# Substitutions in a nanobody facing a Parcubacteria helical bundle

The starting design was a 120-residue nanobody, modelled against the helices and a neighbouring loop of a four-helix bundle protein from the Parcubacteria group.

Target sequence: MRRYSLGVKIDSLFADIIELISMAQFSAKEERPQTLARAITKNDCLKSMLYVLFELKGIEEKHFLELAQKIEEIGRILYGWKNQAGKPFDFTQGKQNRPKSE

Starting nanobody: QVQLQESGGGLVQPGGSLRLSCAASGLTGGYYRYSWYRQAPGKERELVATTNNFSGDTQYADSVKGRFTISRDNAKNTVSLQMNSLKPEDTAVYYCNLREYDYDTETDYWGQGTQVTVSS

In silico complex, binder last:
């Protein structure tokens, strides 16, 4: 029962992340960083729930490690994309746009 | 360790086309930004086109918009630059750049460059 409840929550978090990524792809560039921050929060929650499922013996170590690796990869992608989304490039100097004084 | 291998440069007449390719190896996953830079003799290196490995976003220098197209093949870890309607002003050494993002750190990798010469 607890294993099933955690599994349903994990599936729900994964679906939420997919939805937020899709929204970020089609949203206005000004809103994209906030949408990606929400996805990052959900991915952190998913990671925590996966650890709880593992501690409760609800998933075998092999599958836990595979999912944990994928969640970490998703986190790196979301974090990198969020950091880029609010910074348009400045082609006049061949660098990403920065605060004045560049 | 990330390594970049460029190909596709050469000599072409004005109005001609070339396709540059850059193959990346040693990637560890995560968010990457692929860029093509160019440097003409006596000039500073300038950004020509850029994209990333995740979204479909692309950006171009004004001088190449409508003529150049950057594309990627994530399965092969390859980025390409299709250059159409080439002009003598496009003559330069073209460099592939990959910027790897690991949370709060950014690391740049560069190819050796490939010569593009547009001459009548």
């Amino acid at each position: 029962m607890r294993r099933y409840s955690l599994g349903v929550k994990i599936d729900s978090l994964f679906a939420d992340i997919i939805e937020l990524i899709s929204m970020a792809q089609f949203s206005a560039k000004e809103e994209r960083p906030q949408t990606l921050a929400r996805a990052i929060t959900k991915n952190d929650c998913l990671k925590s729930m996966l650890y709880v499922l593992f501690e409760l013996k609800g998933i075998e170590e092999k599958h836990f490690l595979e999912l944990a690796q994928k969640i970490e990869e998703i986190g790196r992608i979301l974090y990198g994309w969020k950091n880029q989304a609010g910074k348009p490039f400045d082609f006049t100097q061949g660098k990403q746009n920065r605060p004045k004084s560049e | 360790q990330v390594q970049l291998q460029e190909s596709g440069g050469g000599l072409v007449q004005p109005g001609g086309s070339l396709r540059l390719s850059c193959a990346a190896s040693g990637l560890t996953g995560g968010y990457y930004r692929y860029s093509w830079y160019r440097q003409a003799p006596g000039k500073e290196r300038e950004l020509v086109a850029t994209t990333n490995n995740f979204s479909g976003d692309t950006q171009y220098a004004d001088s190449v918009k409508g003529r150049f197209t950057i594309s990627r093949d994530n399965a092969k870890n390859t980025v390409s630059l299709q250059m159409n309607s080439l002009k003598p002003e496009d003559t330069a050494v073209y460099y592939c750049n990959l910027r790897e993002y690991d949370y709060d750190t950014e690391t740049d990798y560069w190819g050796q460059g490939t010569q593009v010469t547009v001459s009548s």

Residues are numbered sequentially along each chain, without an antibody scheme. Of the nanobody's binding loops, CDR1 and CDR2 lay against the target helix bearing Ile77 and Trp81, and CDR3 reached target Tyr79 and Gln84. Framework residues Leu47 and Ala61 met the target loop at Phe91.

All structures and binding outcomes here were computed, and none was tested experimentally. Each mutant was made from the best design so far, the baseline, and compared with it. Substitutions always refer to the nanobody.

## 1. Gly30→Pro and Ser55→Asn

Gly30 in CDR1 grazed target Arg76 and Ile77, while Ser55 in CDR2 rested on target Trp81. There was reason to expect weaker binding from this pair, and the baseline stood. No reliable pose emerged. Proline may have restricted a backbone that needed glycine's freedom, although either substitution could have been responsible.

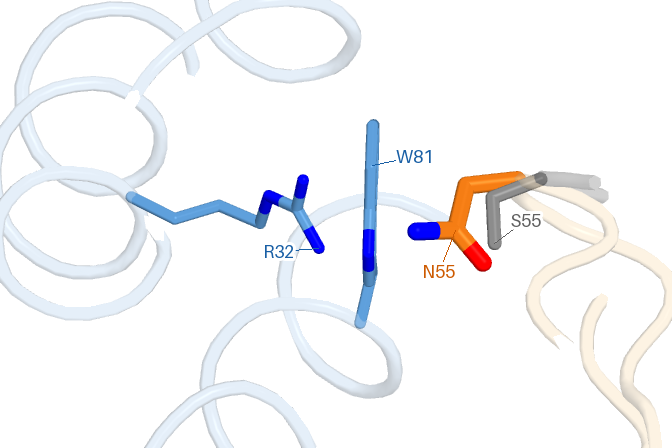
Ser55→Asn overlaid on the baseline pose near target Arg32 and Trp81, with the old side chain gray, the new one orange and target residues blue. Dashes in these pictures mark polar contacts in a single prediction; the text goes by what most predictions agree on, which may be fewer bonds.

## 2. Tyr101→Phe

Tyr101 in CDR3 packed against target Gln84 and hydrogen-bonded to it. The predicted effect was about neutral, so tyrosine stayed. Phenylalanine kept the packing without the bond, and nanobody Tyr103 gained packing on target Glu72. The ring apparently mattered more than its hydroxyl.

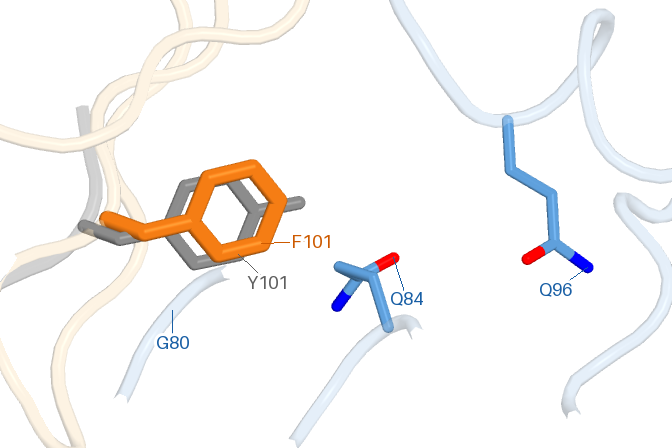
Tyr101→Phe with target Gly80, Gln84 and Gln96.

## 3. Tyr31→Trp, Arg33→His and Asp102→Asn

In CDR1, Tyr31 lay across target Ile77, Gly80, Trp81 and Gln84, and Arg33 bonded to Gln84 and packed on target Phe89. Asp102 in CDR3 brushed target Arg76. The mutant showed reduced predicted binding and was dropped. Its placement was uncertain. Tryptophan may have been too bulky against the helix, but its effect was not isolated.

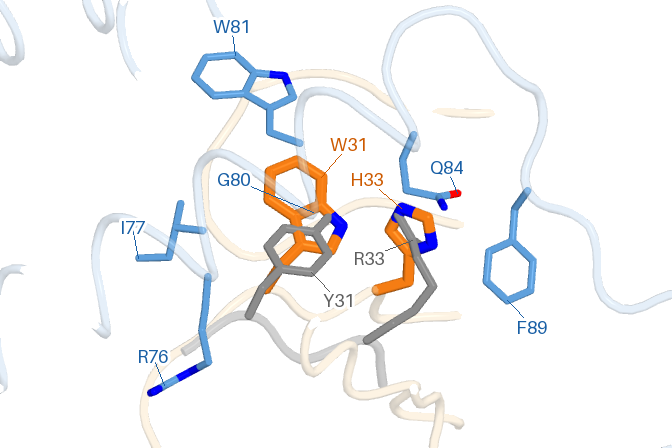
Tyr31→Trp and Arg33→His with target Ile77, Trp81, Gln84 and Phe89.

## 4. Tyr31→Met and Arg33→Lys

Tyr31 covered the target helix around Gly80, with Arg33 reaching target Gln84 and Phe89. Placed in the baseline, these substitutions shifted predicted binding sharply downward and were discarded. No dependable pose was found. Glycine leaves a shallow space on a helix, which a flat ring may fill better than flexible methionine.

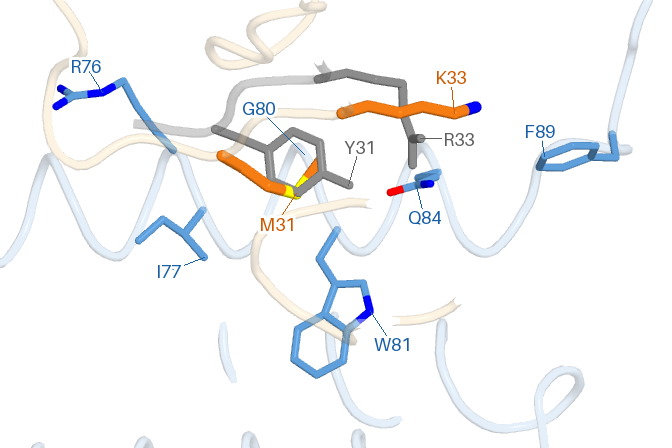
Tyr31→Met and Arg33→Lys with target Gly80, Trp81, Gln84 and Phe89.

## 5. Phe54→Ser and Asp102→Leu

Phe54 in CDR2 sat against target Ile21, Ile77 and Trp81, whereas Asp102 hardly reached target Arg76. The mutant was expected to bind more weakly and was set aside. It could not be placed with confidence, plausibly because small, polar serine left that hydrophobic patch uncovered.

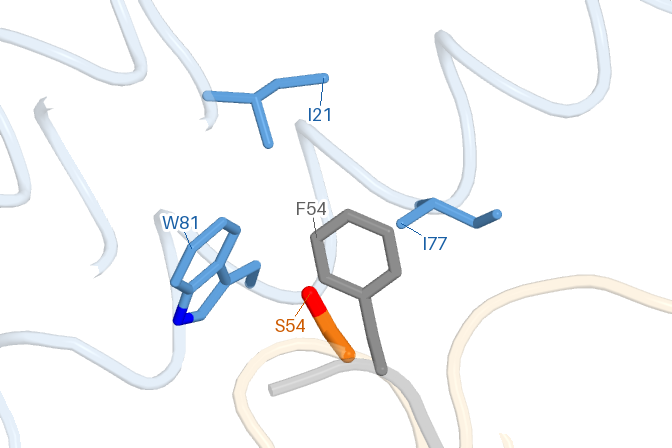
Phe54→Ser overlaid on the baseline pose, with target Ile21, Ile77 and Trp81.

## 6. Gly30→Arg and Phe54→Tyr

Gly30 lay close to target Arg76, and Phe54 occupied the hydrophobic patch. The prediction was a large impairment, leaving the baseline unchanged. With no trustworthy pose, the cause stayed open: arginine might have crowded or repelled Arg76, or tyrosine might have buried an unpaired hydroxyl.

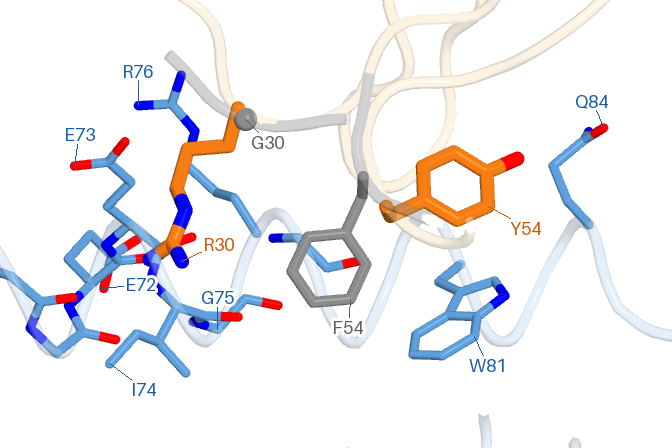
Gly30→Arg and Phe54→Tyr overlaid on the baseline pose, with target residues including Arg76, Ile77 and Trp81.

## 7. Asp57→Ile

Asp57 in CDR2 formed a salt bridge with target Arg32. The mutant showed poorer binding in the model and was not kept. No convincing pose remained. Isoleucine cannot pair with a positive charge, so this lone substitution suggested that the bridge helped anchor CDR2.

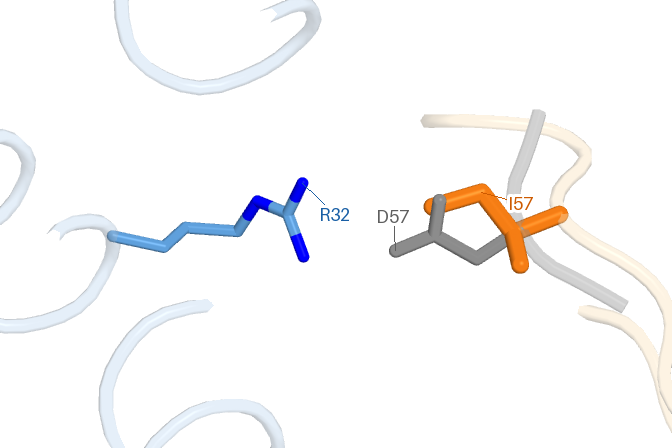
Asp57→Ile beside target Arg32.

## 8. Arg33→Val

Arg33 hydrogen-bonded to target Gln84 and leaned on target Phe89. Valine shifted predicted binding favorably, and this mutant became the baseline. Val33 retained the Phe89 packing without the bond, while nanobody Tyr101 gained contact with target Asn83. A compact hydrophobic side chain probably suited the aromatic neighbour better than a long, charged one.

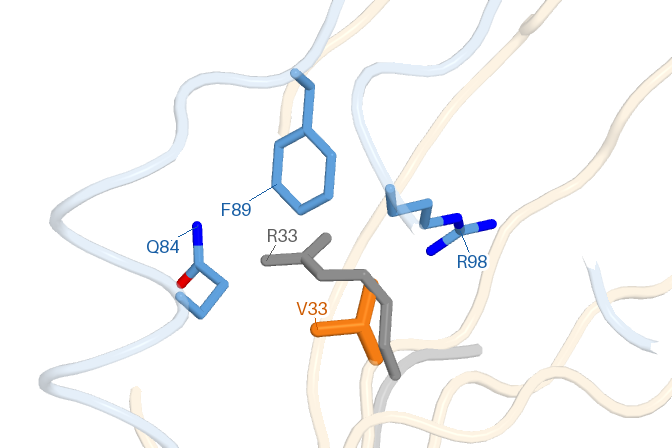
Arg33→Val with target Gln84, Phe89 and Arg98.

## 9. Gly29→Thr and Tyr103→Arg

The backbone of Gly29 in CDR1 bonded to target Arg76. Tyr103 in CDR3 packed on target Arg76 and Tyr79, and bonded to target Glu72 and, through its backbone, Asn83. There was reason to expect stronger binding, and both substitutions entered the baseline.

Thr29 packed on target Glu73 and Ile77, while Arg103 kept only Tyr79. Nanobody Asp102, Thr105 and Glu106 gained hydrogen bonds to Asn83. Nanobody Thr28 and Asp102 lost their links to Arg76, and Arg99 left target Arg98. The new packing and bonds apparently outweighed these losses, though neither substitution could be credited alone.

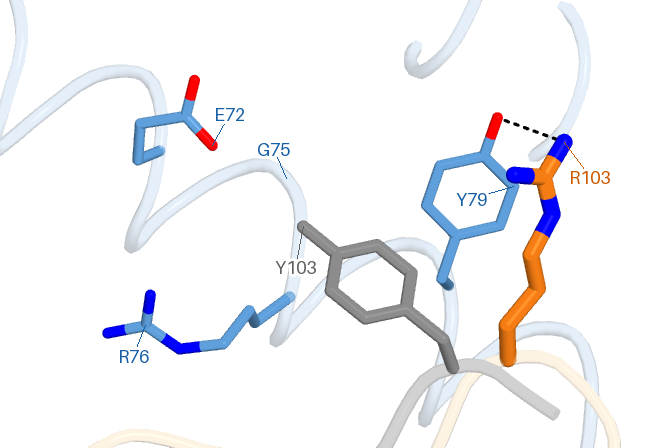
Tyr103→Arg with target Glu72, Gly75, Arg76 and Tyr79.

## 10. Tyr31→Ser and Asp57→Gly

Tyr31 covered the target helix and by now also bonded to target Gln84, while Asp57 paired with target Arg32. A severe impairment was predicted, and the baseline held. The mutant had no credible pose, presumably because it gave up both a broad ring and a salt bridge.

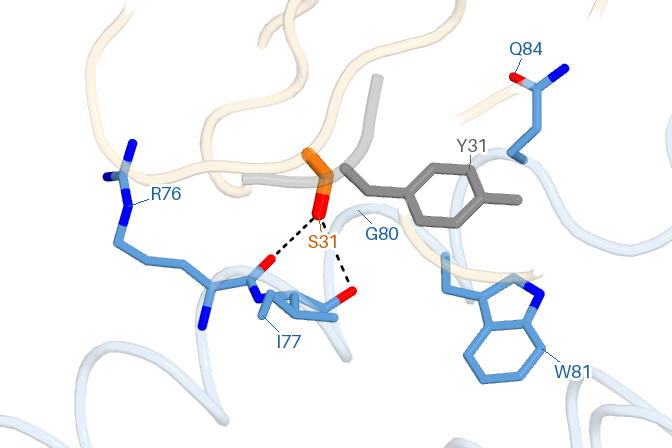
Tyr31→Ser with target Arg76, Ile77, Gly80, Trp81 and Gln84.

## 11. Asp104→Asn and Glu106→Leu

In CDR3, Asp104 skimmed target Asn83, whereas Glu106 bonded to it and made a packed salt bridge with target Lys87. The mutant showed reduced computed binding and was dropped. Asn104 remained peripheral, Leu106 made no lasting contact, and nanobody Gln59 lost target Phe89. Removing the acid beside Lys87 was the likeliest cost.

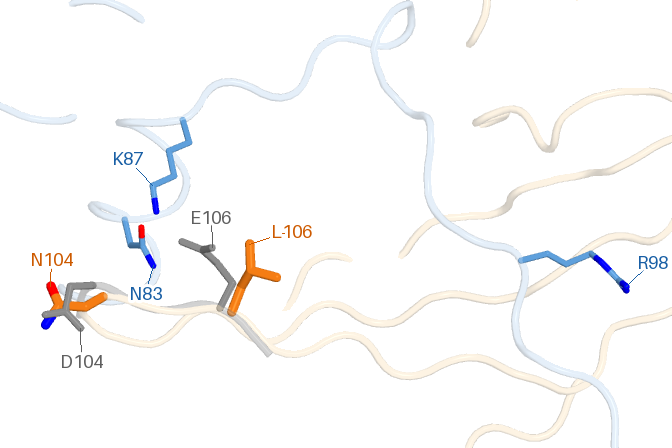
Asp104→Asn and Glu106→Leu with target Asn83, Lys87 and Arg98.

## 12. Thr29→Ile and Tyr101→Lys

Thr29 rested on target Glu73 and Ile77, and Tyr101 on target Gly80, Asn83 and Gln84. Together the substitutions moved predicted binding steeply downward and were not retained. No pose was well supported. Lysine probably replaced the flat ring poorly, although the larger isoleucine may also have interfered.

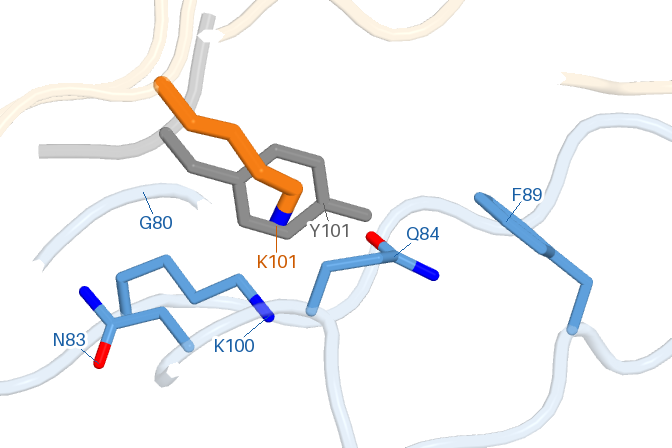
Tyr101→Lys with target Gly80, Asn83, Gln84 and Phe89.

## 13. Gly30→Ser and Tyr101→Gln

Gly30 just reached target Ile77, while Tyr101 spanned target Gly80, Asn83 and Gln84. Much weaker binding was expected, so the baseline remained. The pose shifted, with Ser30 still marginal. Gln101 packed on Gly80 and Gln84 and bonded to the latter's backbone, but left Asn83.

Nanobody Val33 gained packing on Gln84, and Arg103 a salt bridge with target Asp44. However, nanobody Thr105 lost its Asn83 bond and Glu106 its packing on target Lys87. The ring may have been holding CDR3 in position.

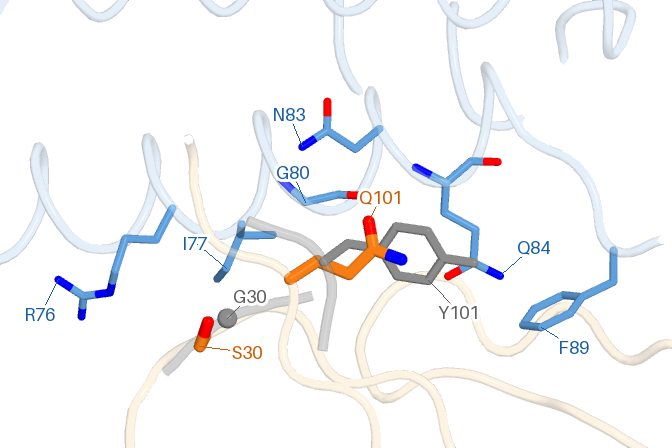
Gly30→Ser and Tyr101→Gln with target Arg76, Ile77, Gly80, Asn83 and Gln84.

## 14. Tyr31→Glu and Arg99→Val

Tyr31 lay on the target helix beside Ile77 and Trp81, while Arg99 in CDR3 had no persistent target contact. The forecast was a major impairment, and the mutant was discarded. Its position could not be established. Burying glutamate's charge on a largely nonpolar surface was the more plausible cause.

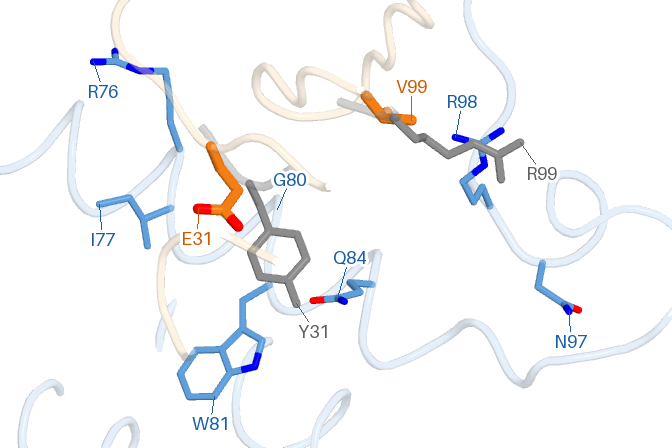
Tyr31→Glu and Arg99→Val with target Ile77, Trp81, Gln84, Asn97 and Arg98.

## 15. Tyr31→Phe, Ser35→Ile and Thr105→Ser

Tyr31 packed on the target helix and bonded to Gln84. Ser35 in CDR1 had no stable target contact, and the backbone of Thr105 in CDR3 bonded to target Asn83. The mutant showed improved predicted binding and became the baseline.

Phe31 preserved the packing without the hydrogen bond, and Ser105 kept the backbone bond. Ile35 reached target Phe89, which nanobody Gln59 no longer touched, while nanobody Thr50 gained target Phe91. Better hydrophobic coverage of this loop could explain the gain, but the substitutions were not tested separately.

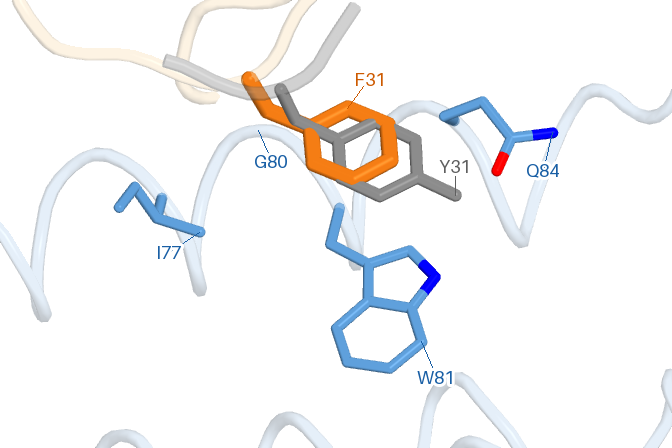
Tyr31→Phe with target Ile77, Gly80, Trp81 and Gln84.

## 16. Arg99→Asp

Nanobody Arg99 now packed on target Pro99. Aspartate shifted computed binding unfavorably, so arginine stayed. Asp99 and nanobody Asp108 formed salt bridges with target Lys95, and nanobody Tyr37 moved from target Gln96 to Lys95. Meanwhile, nanobody Val33 and Ile35 both lost target Phe89. The new charge pairs seemingly drew the loop away from more valuable hydrophobic packing.

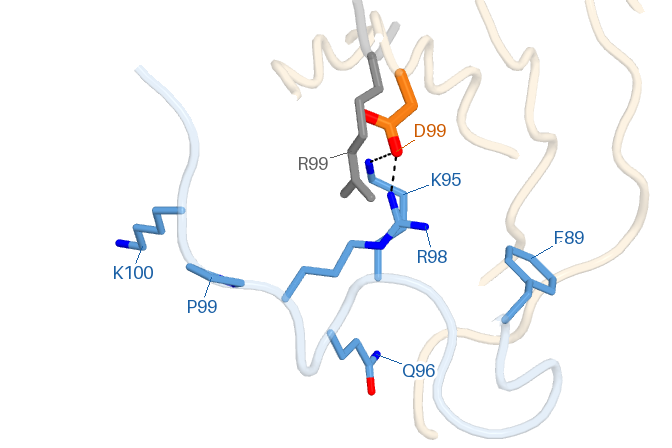
Arg99→Asp with target residues including Phe89, Lys95, Gln96 and Pro99.

## 17. Thr29→Ser, Asp104→Tyr and Ser105→Pro

Thr29 packed on target Glu73 and Ile77, Asp104 brushed target Asn83 and Lys87, and Ser105 made a backbone bond to Asn83. There was reason to expect weaker binding, and the baseline was kept.

Ser29 held Glu73 and bonded to target Arg76 but lost Ile77. Neither Tyr104 nor Pro105 made steady contact. Nanobody Asp102 and Glu106 lost their Asn83 bonds, and Arg103 left target Tyr79. Proline, which constrains the backbone and lacks an amide hydrogen, may have unsettled this stretch of CDR3.

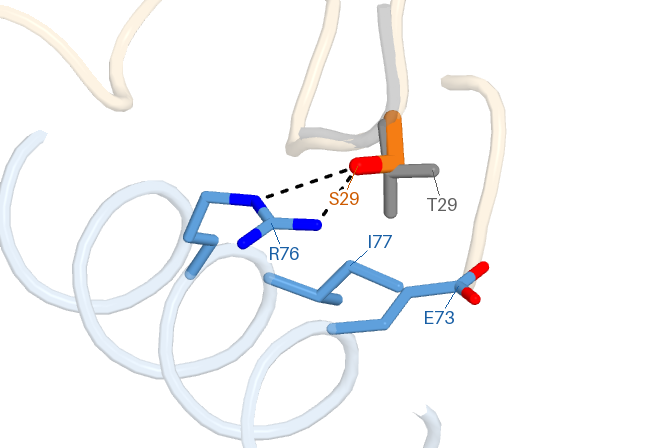
Thr29→Ser with target Glu73, Arg76 and Ile77.

## 18. Phe54→Asp and Glu106→Lys

Phe54 covered target Ile21, Ile77 and Trp81, while Glu106 engaged target Asn83 and Lys87. The predicted result was a heavy impairment, and neither substitution was adopted. No reliable complex emerged. An acid on the hydrophobic patch and a positive charge beside Lys87 could each have contributed.

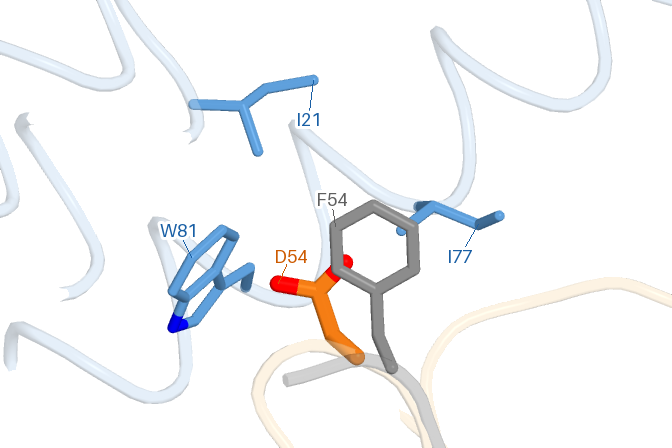
Phe54→Asp overlaid on the baseline pose, with target Ile21, Ile77 and Trp81.

## The resulting design

The best design was mutant 15, carrying Gly29→Thr, Tyr31→Phe, Arg33→Val, Ser35→Ile, Tyr103→Arg and Thr105→Ser. It had a confidently modelled interface and was predicted to bind far better than the start.

Final nanobody: QVQLQESGGGLVQPGGSLRLSCAASGLTTGFYVYIWYRQAPGKERELVATTNNFSGDTQYADSVKGRFTISRDNAKNTVSLQMNSLKPEDTAVYYCNLREYDRDSETDYWGQGTQVTVSS

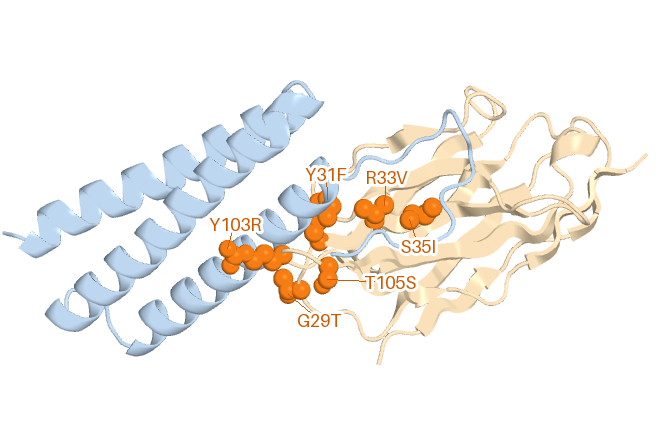
The final complex, with the target pale blue, the nanobody pale orange and side chains that differ from the start as orange spheres.

## What the predictions favored

On the target helices, the predictions favored flat rings: nanobody Phe31 over Ile77, Gly80 and Trp81, Phe54 against Ile21, Ile77 and Trp81, and tyrosine or phenylalanine at 101 beside Gln84. Nanobody Thr29 added packing at Ile77. At target Phe89, they favored aliphatic side chains at nanobody positions 33 and 35, with Leu47 and Thr50 also covering target Phe91.

The favored polar anchors were nanobody Asp57 against target Arg32, Glu106 against target Lys87, and CDR3 backbone bonds to target Asn83.

The predictions argued against removing those acids or rings, and against new salt bridges that cost packing on Phe89. Mutants with tryptophan at 31, tyrosine at 54, proline at 105 or any tested replacement of Gly30 also fared worse, although each carried other substitutions, so those cautions were less certain.